# Minibinder against ribosomal protein bL9: interface notes

## The target and its site

The target was bL9, a protein of the large ribosomal subunit, here from Gammaproteobacteria. Everything below about structure, contacts or binding was computed; nothing was measured at the bench.

Target sequence: MNIILLDKIANLGGLGDQVTVKSGYARNFLFPQGKAVPATKDNVEKFEARRAELEAKIAEQLAAANARAEKVAELAEVTIAAPAGDEGKLFGSVGTRDIADAITAAGVEVQKAEVKLPTGTLRETGEYDIDLQLHSDVITSIKVIIIAEA

The site combined one face of a long target helix with nearby strands and a loop. The helix face, running from about Ala52 to Glu74, was a mixture of small alanines, one larger hydrophobic residue (Leu62), a polar Asn66 and several glutamates. The strand side added aspartates (Asp129, Asp131 and, in a loop, Asp137) and the small polar residues Thr140 and Ser141. Overall it was an acidic surface with shallow greasy patches.

The binder was a 91-residue helical minibinder.

Starting binder sequence: SRARRRRFLAQQRRLLRRAIEFAERQTRNHELAVRLLAAILAGFPRLLREREFRERIERFIERLERADLSESVRERLRDARREFERIVAAQ

Computed backbone of the complex, before any changes:
């Protein structure tokens, strides 16, 4: 009997795989537990359509993230003025929210969660190369210039 | 830096090749193929001006234009063709 798996099953396959099993195993174990469906023409078409729709949405999200990354690359840099004391030390710090807000103000919407600061907030004036993870597969960078505010 | 720019472009090319390959595999589902084409045109306009991608997308559009399409899908394909021509003509 041909079936479509709805879950990963050891020694059979993963989600969406079409496999052949003994009909008793399918009817008495897999179908009652919702782990598979018969690979009828109807079920195959439904599953393929649903998988194709999910993959299309993933591709569209990737394309949108890449379009944002290209716009960030065109900006190349953003400048943040922050209160500073002597020798370029900031009175406070510049964090992910401040950087996301500066990039968004420059015309590319970026959330603070997309800004990566692996060593923590920035406490000095200077130039920093900051990575943005706009999507699991899309990483870009921008130069952040922190200057002293009068 | 130039090294970061180079890695970024290499990543974009890999992603674009993957997206095109997936769209091309949609040999029966023309609605999905055209939808994926629209996403590619929106997401990678600069790379699509490169010969490799421009020629591959043009062949893909031609394949779809010869297919038996519903009127709604054919209209969306005409829109995608216009967008492709606009991208290719840009500097």
């Amino acid at each position: 009997m041909n079936i479509i798996l709805l879950d990963k099953i050891a020694n059979l396959g993963g989600l969406g795989d079409q496999v052949t099993v003994k009909s008793g195993y399918a009817r008495n174990f897999l179908f009652p537990q919702g782990k598979a469906v018969p690979a009828t023409k109807d079920n195959v078409e439904k599953f393929e359509a649903r998988r194709a729709e999910l993959e299309a949405k993933i591709a569209e999200q990737l394309a949108a993230a890449n379009a944002r990354a290209e716009k960030v690359a065109e900006l190349a840099e953003v400048t943040i003025a922050a209160p500073a004391g002597d020798e370029g030390k900031l009175f406070g710090s510049v964090g992910t929210r401040d950087i996301a807000d500066a990039i968004t103000a420059a015309g590319v919407e970026v959330q603070k969660a997309e800004v990566k600061l692996p060593t923590g907030t920035l406490r000095e004036t200077g130039e920093y190369d900051i990575d943005l993870q706009l999507h699991s597969d899309v990483i870009t960078s921008i130069k952040v210039i922190i200057i002293a505010e009068a | 830096s130039r090294a970061r720019r180079r890695r970024f472009l290499a990543q974009q090319r890999r992603l674009l090749r993957r997206a095109i390959e997936f769209a091309e595999r949609q040999t029966r589902n023309h609605e999905l193929a055209v939808r994926l084409l629209a996403a590619i045109l929106a997401g990678f306009p600069r790379l699509l001006r490169e010969r490799e991608f421009r020629e591959r997308i043009e062949r893909f559009i031609e394949r779809l234009e010869r297919a038996d399409l519903s009127e709604s899908v054919r209209e969306r394909l005409r829109d995608a063709r216009r967008e492709f021509e606009r991208i290719v003509a840009a500097q």

In the starting model, two binder helices did most of the work. Helix 1 ran from Arg4, near the target's strands, to Phe22, near the target's Glu55. Helix 2 carried Leu32, Arg35, Leu36, Ala39 and Gly43 along the target helix, and Phe44 followed in a loop. Each variant below was compared with the parent, meaning the best design up to that point.

## Helix 2 along the target helix

The first variant carried two swaps: arginine in place of Gln11 and methionine in place of Arg35. Gln11, on helix 1, hydrogen-bonded through its side chain to the backbone of the target's Asp137. Arg35, on helix 2, formed salt bridges with the target's Glu53 and Glu60 and lay against Glu60. Against the target, this variant was predicted to perform far worse than the parent, which was kept. The model gave no dependable placement, so no new contacts could be read. Methionine has no charge to offer two glutamates, a likely part of the problem, but the swaps came together and their shares are unknown.

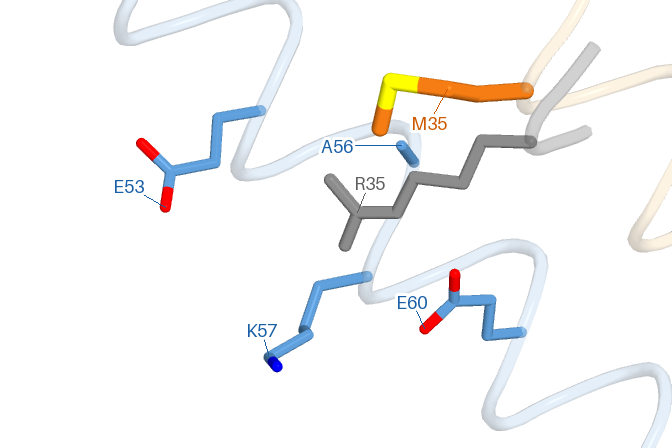
Methionine in place of the binder's Arg35, with the old side chain in gray, the new one in orange and the target's Glu53, Ala56, Lys57 and Glu60 in blue. Dashes in these pictures mark polar contacts in a single prediction; the discussion ignores those that don't recur across predictions.

Next came serine in place of Gly43, near the end of helix 2, where the glycine's backbone hydrogen-bonded to the target's Asn66. Should this swap be made, the prediction was that recognition would deteriorate badly, and the parent stayed. Again the pose was too uncertain to interpret. Serine has a backbone too, so the added side chain may have been what the site resisted, though no contact could confirm it.

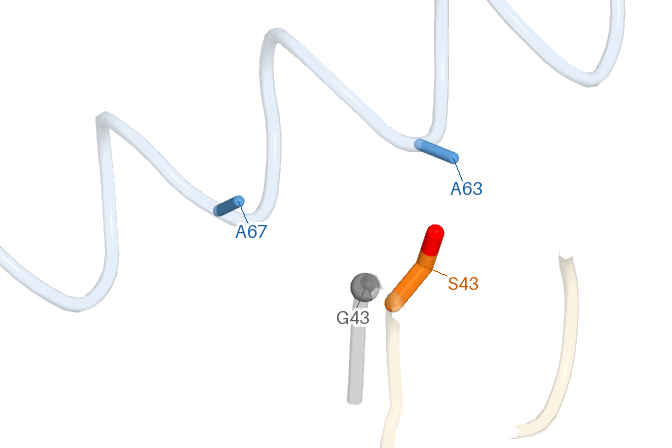
Serine in place of the binder's Gly43, near the target's Ala63 and Ala67.

The third variant put tyrosine in place of Leu32, at the start of helix 2, where the leucine lay against the target's Ala52 and Ala56. The substitution was predicted to reduce affinity for the target sharply, and it was not carried forward. No trustworthy arrangement emerged for the new side chain. Tyrosine is bulkier than leucine and brings a polar hydroxyl, which may suit a shallow alanine patch poorly.

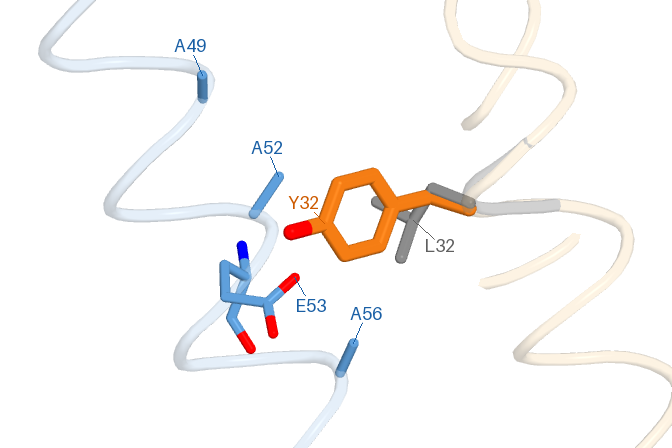
Tyrosine in place of the binder's Leu32, laid onto the earlier design's pose, near the target's Ala49, Ala52, Glu53 and Ala56.

## Helix 1 and the loop around Asn66

Alanine then took the place of Gln12, on helix 1. The glutamine both hydrogen-bonded to and packed against the target's Asn66. This swap was predicted to improve binding, and the variant became the new parent. Ala12 made only slight contact with Asn66, and the salt bridge between the binder's Arg18 and the target's Asp137 disappeared. In exchange, the binder's Phe22 now packed against the target's Ala52 and Ala56 as well as Glu55. That added hydrophobic contact may have outweighed the polar losses.

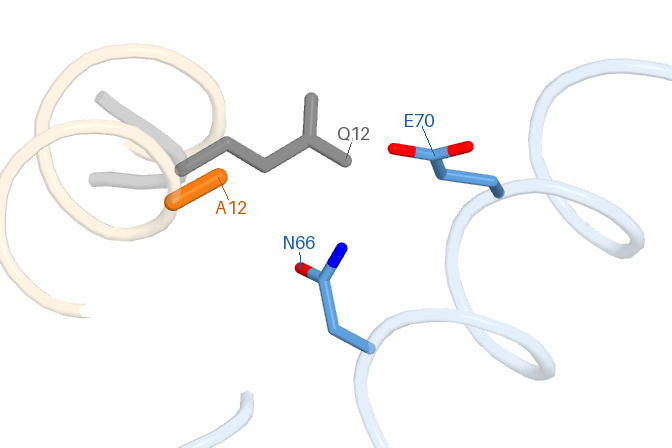
Alanine in place of the binder's Gln12, near the target's Asn66 and Glu70.

Two swaps followed close to the same target residue: valine in place of Ala42, on helix 2, and serine in place of Phe44, in the loop. Ala42 only grazed the target's Ala67, whereas Phe44 packed against Ala63 and Asn66. Against the target, the variant was predicted to perform far worse than the parent, which stood. The model could not place the interface reliably. Serine offers much less hydrophobic surface than phenylalanine, a plausible cause, but valine's part could not be separated from it.

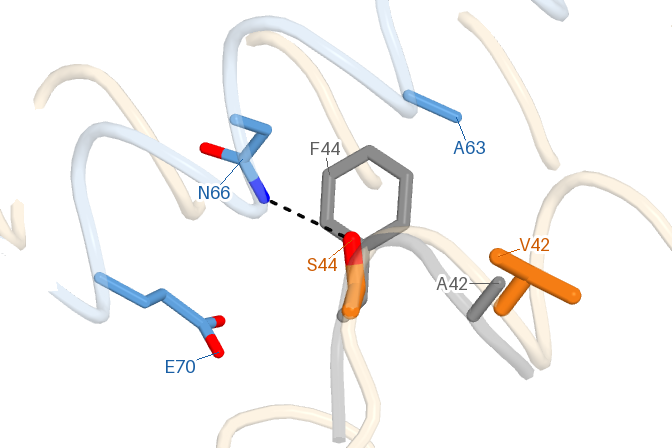
Serine in place of Phe44 and valine in place of Ala42 on the binder, near the target's Ala63, Asn66 and Glu70.

The next variant combined glutamine in place of Phe8, on helix 1, with isoleucine in place of Leu32, on helix 2. In the parent, Phe8 lay against the target's Ala69, and Leu32 had only light contact with Ala52 and Ala56. Should both swaps be made, recognition of the target was predicted to improve, and both were carried forward. Gln8 hydrogen-bonded to and packed against the target's Thr140, while Ile32 still touched the helix lightly. The binder's Gln11 also gained packing on the target's Val138. Glutamine's polarity suits a threonine neighbor, but the gain belongs to the pair of swaps.

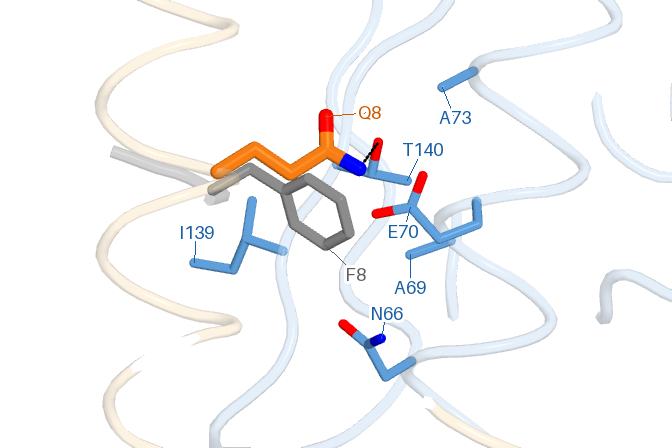
Glutamine in place of the binder's Phe8, near the target's Asn66, Ala69, Glu70, Ala73, Ile139 and Thr140.

## The Glu53 and Glu60 pair

Phenylalanine in place of Leu15 was paired with proline in place of Arg35. Leu15, on helix 1, packed against the target's Leu62; Arg35 still held its salt bridges with Glu53 and Glu60. The double substitution was predicted to reduce affinity for the target by a wide margin, and the parent was retained. No reliable pose was available to show why. Proline removes the arginine's charge and tends to disrupt helices, either of which could have hurt, while the effect of Phe15 remained hidden.

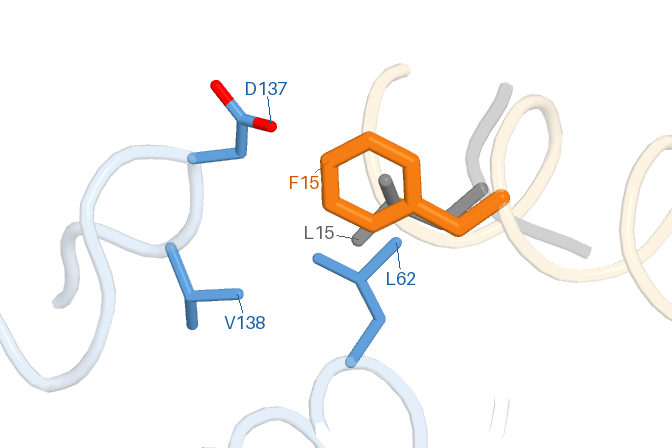
Phenylalanine in place of the binder's Leu15, near the target's Leu62, Asp137 and Val138.

Tyrosine in place of Arg35 was then tried alone, against the same two glutamates. By itself, this swap was predicted to weaken binding greatly, and it was dropped. The modelled position of Tyr35 was not secure enough to describe. With no second edit to share the blame, the result pointed to position 35 itself, and the missing positive charge is the simplest explanation.

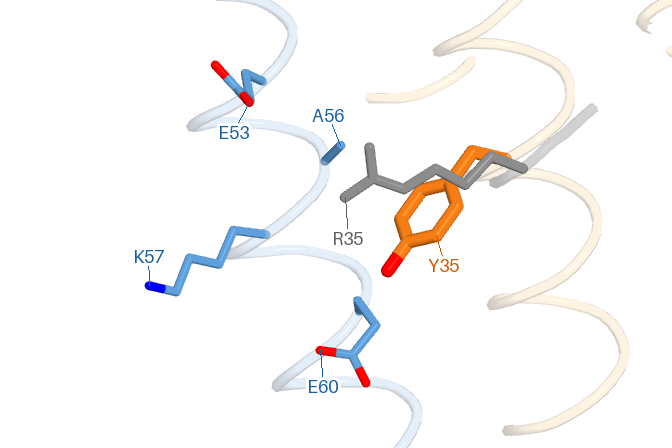
Tyrosine in place of the binder's Arg35, near the target's Glu53, Ala56, Lys57 and Glu60.

Position 35 changed again, to asparagine, this time with glutamate in place of Ala42, the residue that grazed the target's Ala67. Against the target, the variant was predicted to perform far worse than the parent, which remained in place. Its contacts could not be read with confidence. Asparagine is polar but uncharged, so it could not replace arginine's salt bridges, and Glu42 added negative charge facing an acidic target. The two effects were not separated.

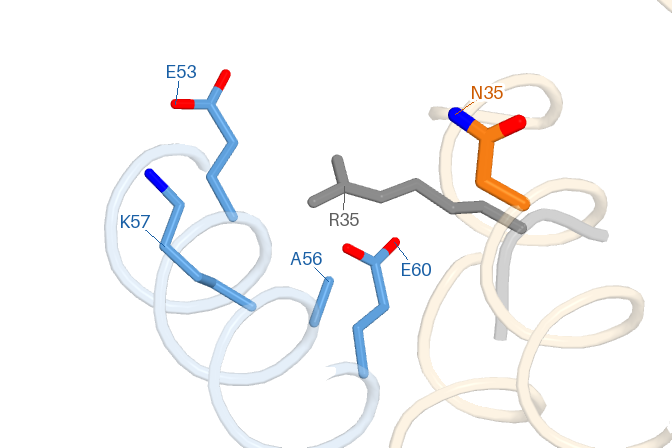
Asparagine in place of the binder's Arg35, near the target's Glu53, Ala56, Lys57 and Glu60.

## The middle of helix 1

Next, tyrosine replaced Arg18, on helix 1, and proline replaced Ala39, on helix 2. Arg18 formed a salt bridge with the target's Asp137, and Ala39 lay against Glu60. Should these swaps be made, recognition was predicted to continue about unaltered, so the parent was kept. Tyr18 gave up the salt bridge but packed against the target's Leu62, and Pro39 kept its contact with Glu60. The new hydrophobic contact may have roughly paid for the lost charge pair.

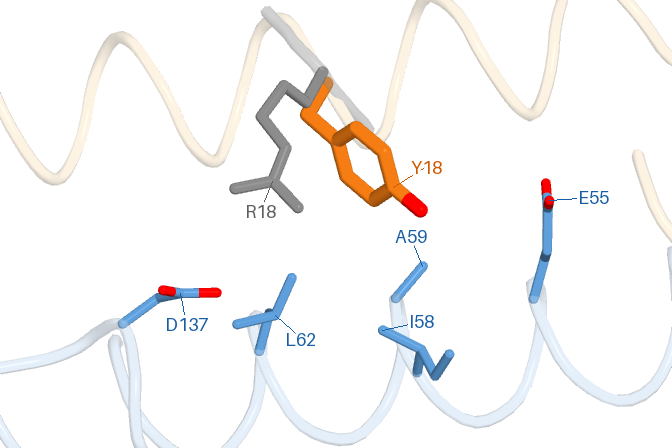
Tyrosine in place of the binder's Arg18, near the target's Glu55, Ile58, Ala59, Leu62 and Asp137.

Isoleucine in place of Ala19, on helix 1, came with phenylalanine in place of Ala38, on helix 2. Neither alanine had a steady contact with the target. The paired substitution was predicted to enhance affinity for the target, and this variant became the new parent. Ile19 packed against the target's Ala59, and the binder's Gln8 gained a hydrogen bond to the backbone of Ala69. Phe38 still made no steady contact. Isoleucine's larger hydrophobic surface offers a reason for part of the gain; what Phe38 contributed, if anything, was unclear.

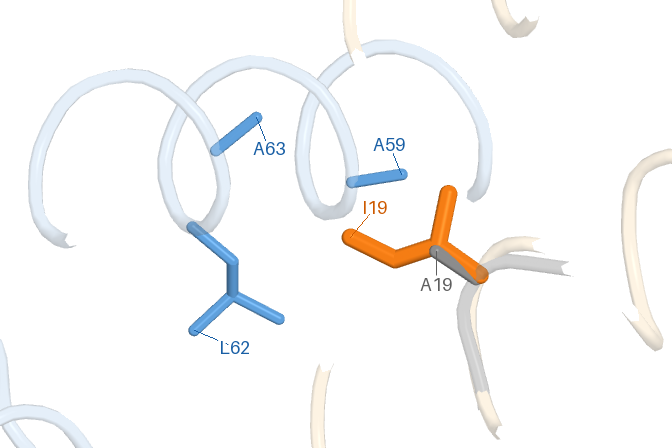
Isoleucine in place of the binder's Ala19, near the target's Ala59, Leu62 and Ala63.

Then arginine took the place of Phe22, at the far end of helix 1, and phenylalanine the place of Ala39. Phe22 packed against the target's Ala52, Glu55 and Ala56; Ala39 packed against Glu60. Together the swaps were predicted to weaken binding severely, and neither was kept. Arg22 kept only a faint touch on Glu55, Phe39 still packed against Glu60, and the binder's Arg35 lost its salt bridge with Glu60. Losing phenylalanine's hydrophobic contact with the alanines probably mattered, though Phe39 may have contributed.

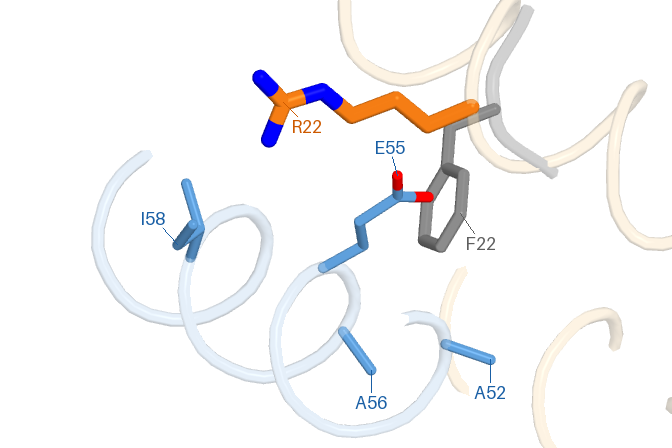
Arginine in place of the binder's Phe22, near the target's Ala52, Glu55, Ala56 and Ile58.

## Helix 2, from Ile32 to Gly43

Lysine in place of Ile32 tested a charge where the isoleucine packed against the target's Ala52. Against the target, this variant was predicted to perform worse than the parent, which was retained. Lys32 did form a salt bridge with Glu53, and the binder's Arg25 gained one with Glu55. However, Phe22 lost its packing on Ala52 and Ala56, and Gln8 lost its hydrogen bond to the backbone of Ala69. The new charge pairs apparently did not make up for those losses.

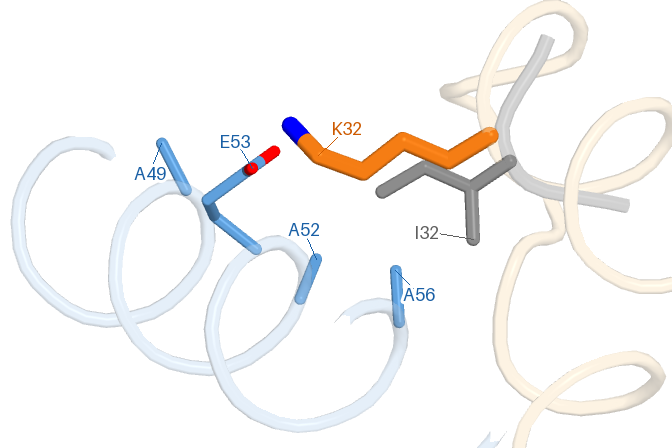
Lysine in place of the binder's Ile32, near the target's Ala49, Ala52, Glu53 and Ala56.

Glutamine in place of Gly43 revisited the glycine whose backbone hydrogen-bonded to Asn66. Should the swap be made, recognition of the target was predicted to deteriorate, and the parent stayed. Gln43 packed against the target's Ala63, Ala64 and Ala67, but the hydrogen bond to Asn66 was gone. So were the Arg5 salt bridge with Glu70, the Gln8 hydrogen bond to Ala69 and the Ala39 packing on Glu60. A larger side chain here seems to have disturbed contacts well beyond its own position.

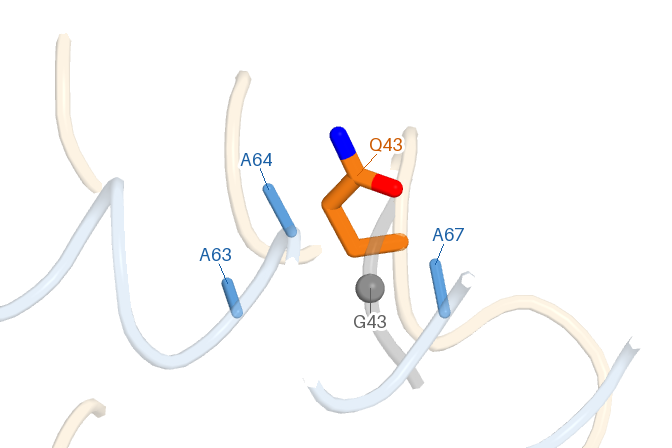
Glutamine in place of the binder's Gly43, near the target's Ala63, Ala64 and Ala67.

Two phenylalanines came next, in place of Ile19 on helix 1 and Leu36 on helix 2. Ile19 packed against the target's Ala59, and Leu36 against Ala56. The double substitution was predicted to reduce affinity for the target heavily, and it was not adopted. Phe19 touched Ala59 and Leu62, and Phe36 touched Glu55, Ala56 and Ala59, so local contact actually grew. Meanwhile the binder's Arg4 lost its contacts with Asp129, and Arg5 its salt bridge with Glu70. The added bulk may have strained the fit, but the contacts alone do not settle it.

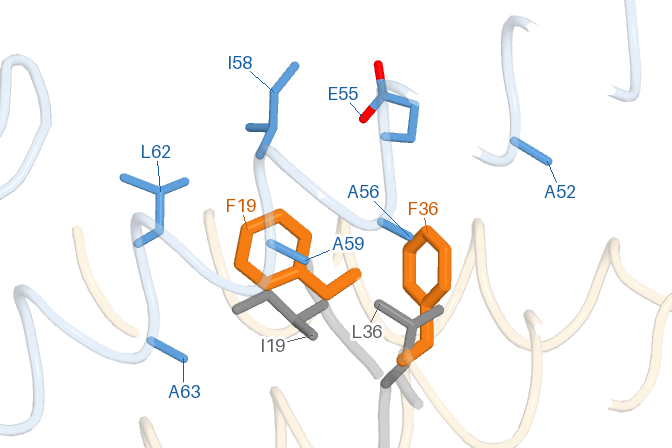
Phenylalanines in place of the binder's Leu36 and Ile19, near the target's Ala52, Glu55, Ala56, Ile58, Ala59, Leu62 and Ala63.

Serine in place of Ala42 changed a residue that just reached the target's Ala67. This swap was predicted to have about no effect on binding, and the parent was left as it was. Ser42 made the same marginal contact. A small side chain had replaced another small one at the edge of the interface, which fits the quiet result.

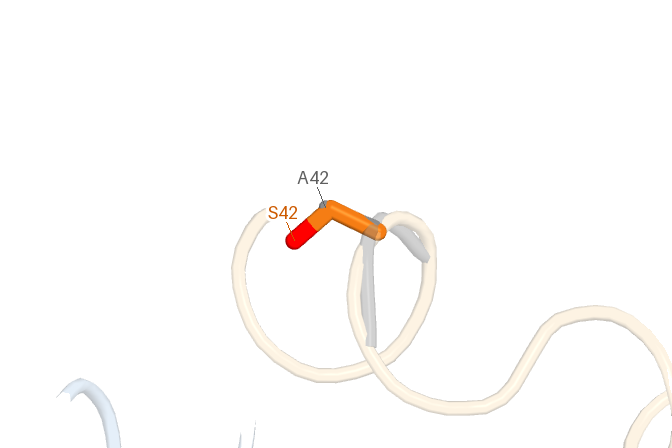
Serine in place of the binder's Ala42, with no target residue close enough to be drawn.

## The arginine end of helix 1

Alanine in place of Arg4 was combined with lysine in place of Arg5. Arg4 formed salt bridges with the target's Asp129 and Asp131 and packed against Asp129; Arg5 paired with Glu70. Against the target, the variant was predicted to perform about on par with the parent, which was kept. Ala4 only brushed Ser141, Lys5 found no steady partner, and the binder's Arg46 also lost its salt bridge with Glu70. These charge pairs, exposed at the end of the helix, seemed to add little to the predicted affinity.

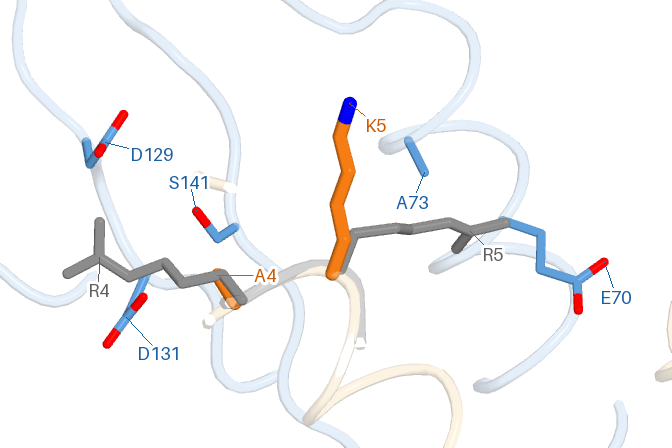
Alanine in place of Arg4 and lysine in place of Arg5 on the binder, near the target's Glu70, Ala73, Asp129, Asp131 and Ser141.

Leucine in place of Arg4 was then joined by phenylalanine in place of Ile32. Arg4 had the aspartate contacts just described, and Ile32 packed against the target's Ala52. Should both swaps be made, recognition was predicted to deteriorate strongly, so the parent stood. Leu4 packed against Ser141, and Phe32 against Ala52 and Glu53, while Gln8 lost its hydrogen bond to the backbone of Ala69. Phenylalanine's bulk at position 32 may be to blame, but Leu4 was not tested alone.

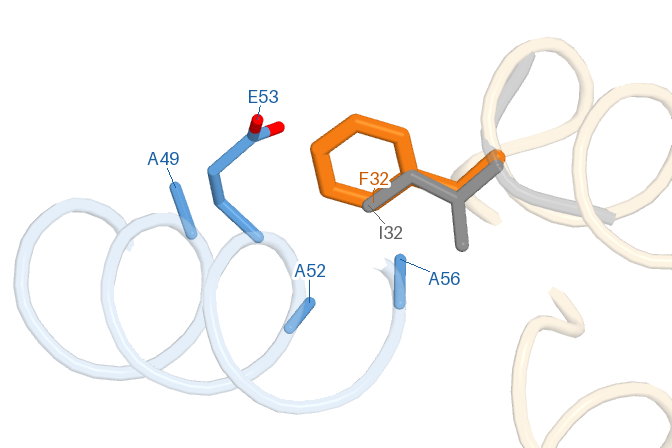
Phenylalanine in place of the binder's Ile32, near the target's Ala49, Ala52, Glu53 and Ala56.

## The best design

The best design was the parent that gained Ile19 and Phe38. It differed from the start by Gln8, Ala12, Ile19, Ile32 and Phe38, and its predicted advantage over the start was large.

Final binder sequence: SRARRRRQLAQARRLLRRIIEFAERQTRNHEIAVRLLFAILAGFPRLLREREFRERIERFIERLERADLSESVRERLRDARREFERIVAAQ

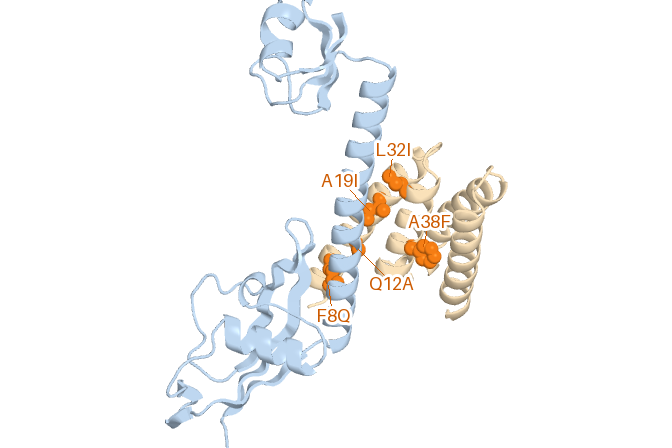
The whole final complex, with the target in pale blue, the binder in pale orange and the side chains that differ from the start as orange spheres.

## What this target wants from a binder

The predictions favored a positive charge opposite the target's Glu53 and Glu60. Arg35 filled that role, and every replacement tried there came with a large predicted loss, including tyrosine on its own. Lysine was never tested. Charge was not equally valuable everywhere: the variants that removed the salt bridges of Arg18, or of Arg4 and Arg5, came out about level with the parent, although each carried two swaps.

Against the target's alanines, the predictions favored hydrophobic side chains of moderate size. At position 32, isoleucine was in the best design, while tyrosine and lysine each lowered the prediction alone, and phenylalanine did so alongside Leu4. Isoleucine at 19 arrived in an improved pair; phenylalanine there, paired with Phe36, did badly. Phe22 was the aromatic exception, and exchanging it for arginine, together with Phe39, carried a heavy predicted cost. Phe44 may matter as well, though its only test also changed Ala42.

Near Asn66, the predictions favored little bulk. Gly43 is best left as glycine, since serine and glutamine both fared worse there, and alanine at 12 outdid glutamine. Position 42 tolerated serine; valine and glutamate appeared only in poor pairs. Toward the strands, a polar side chain at 8 looked suitable beside Thr140, with the caution that Gln8 was never tested apart from Ile32.

The main things to avoid, on these predictions, are losing the charge at 35, adding a side chain at 43, and placing a charge or an aromatic ring at 32.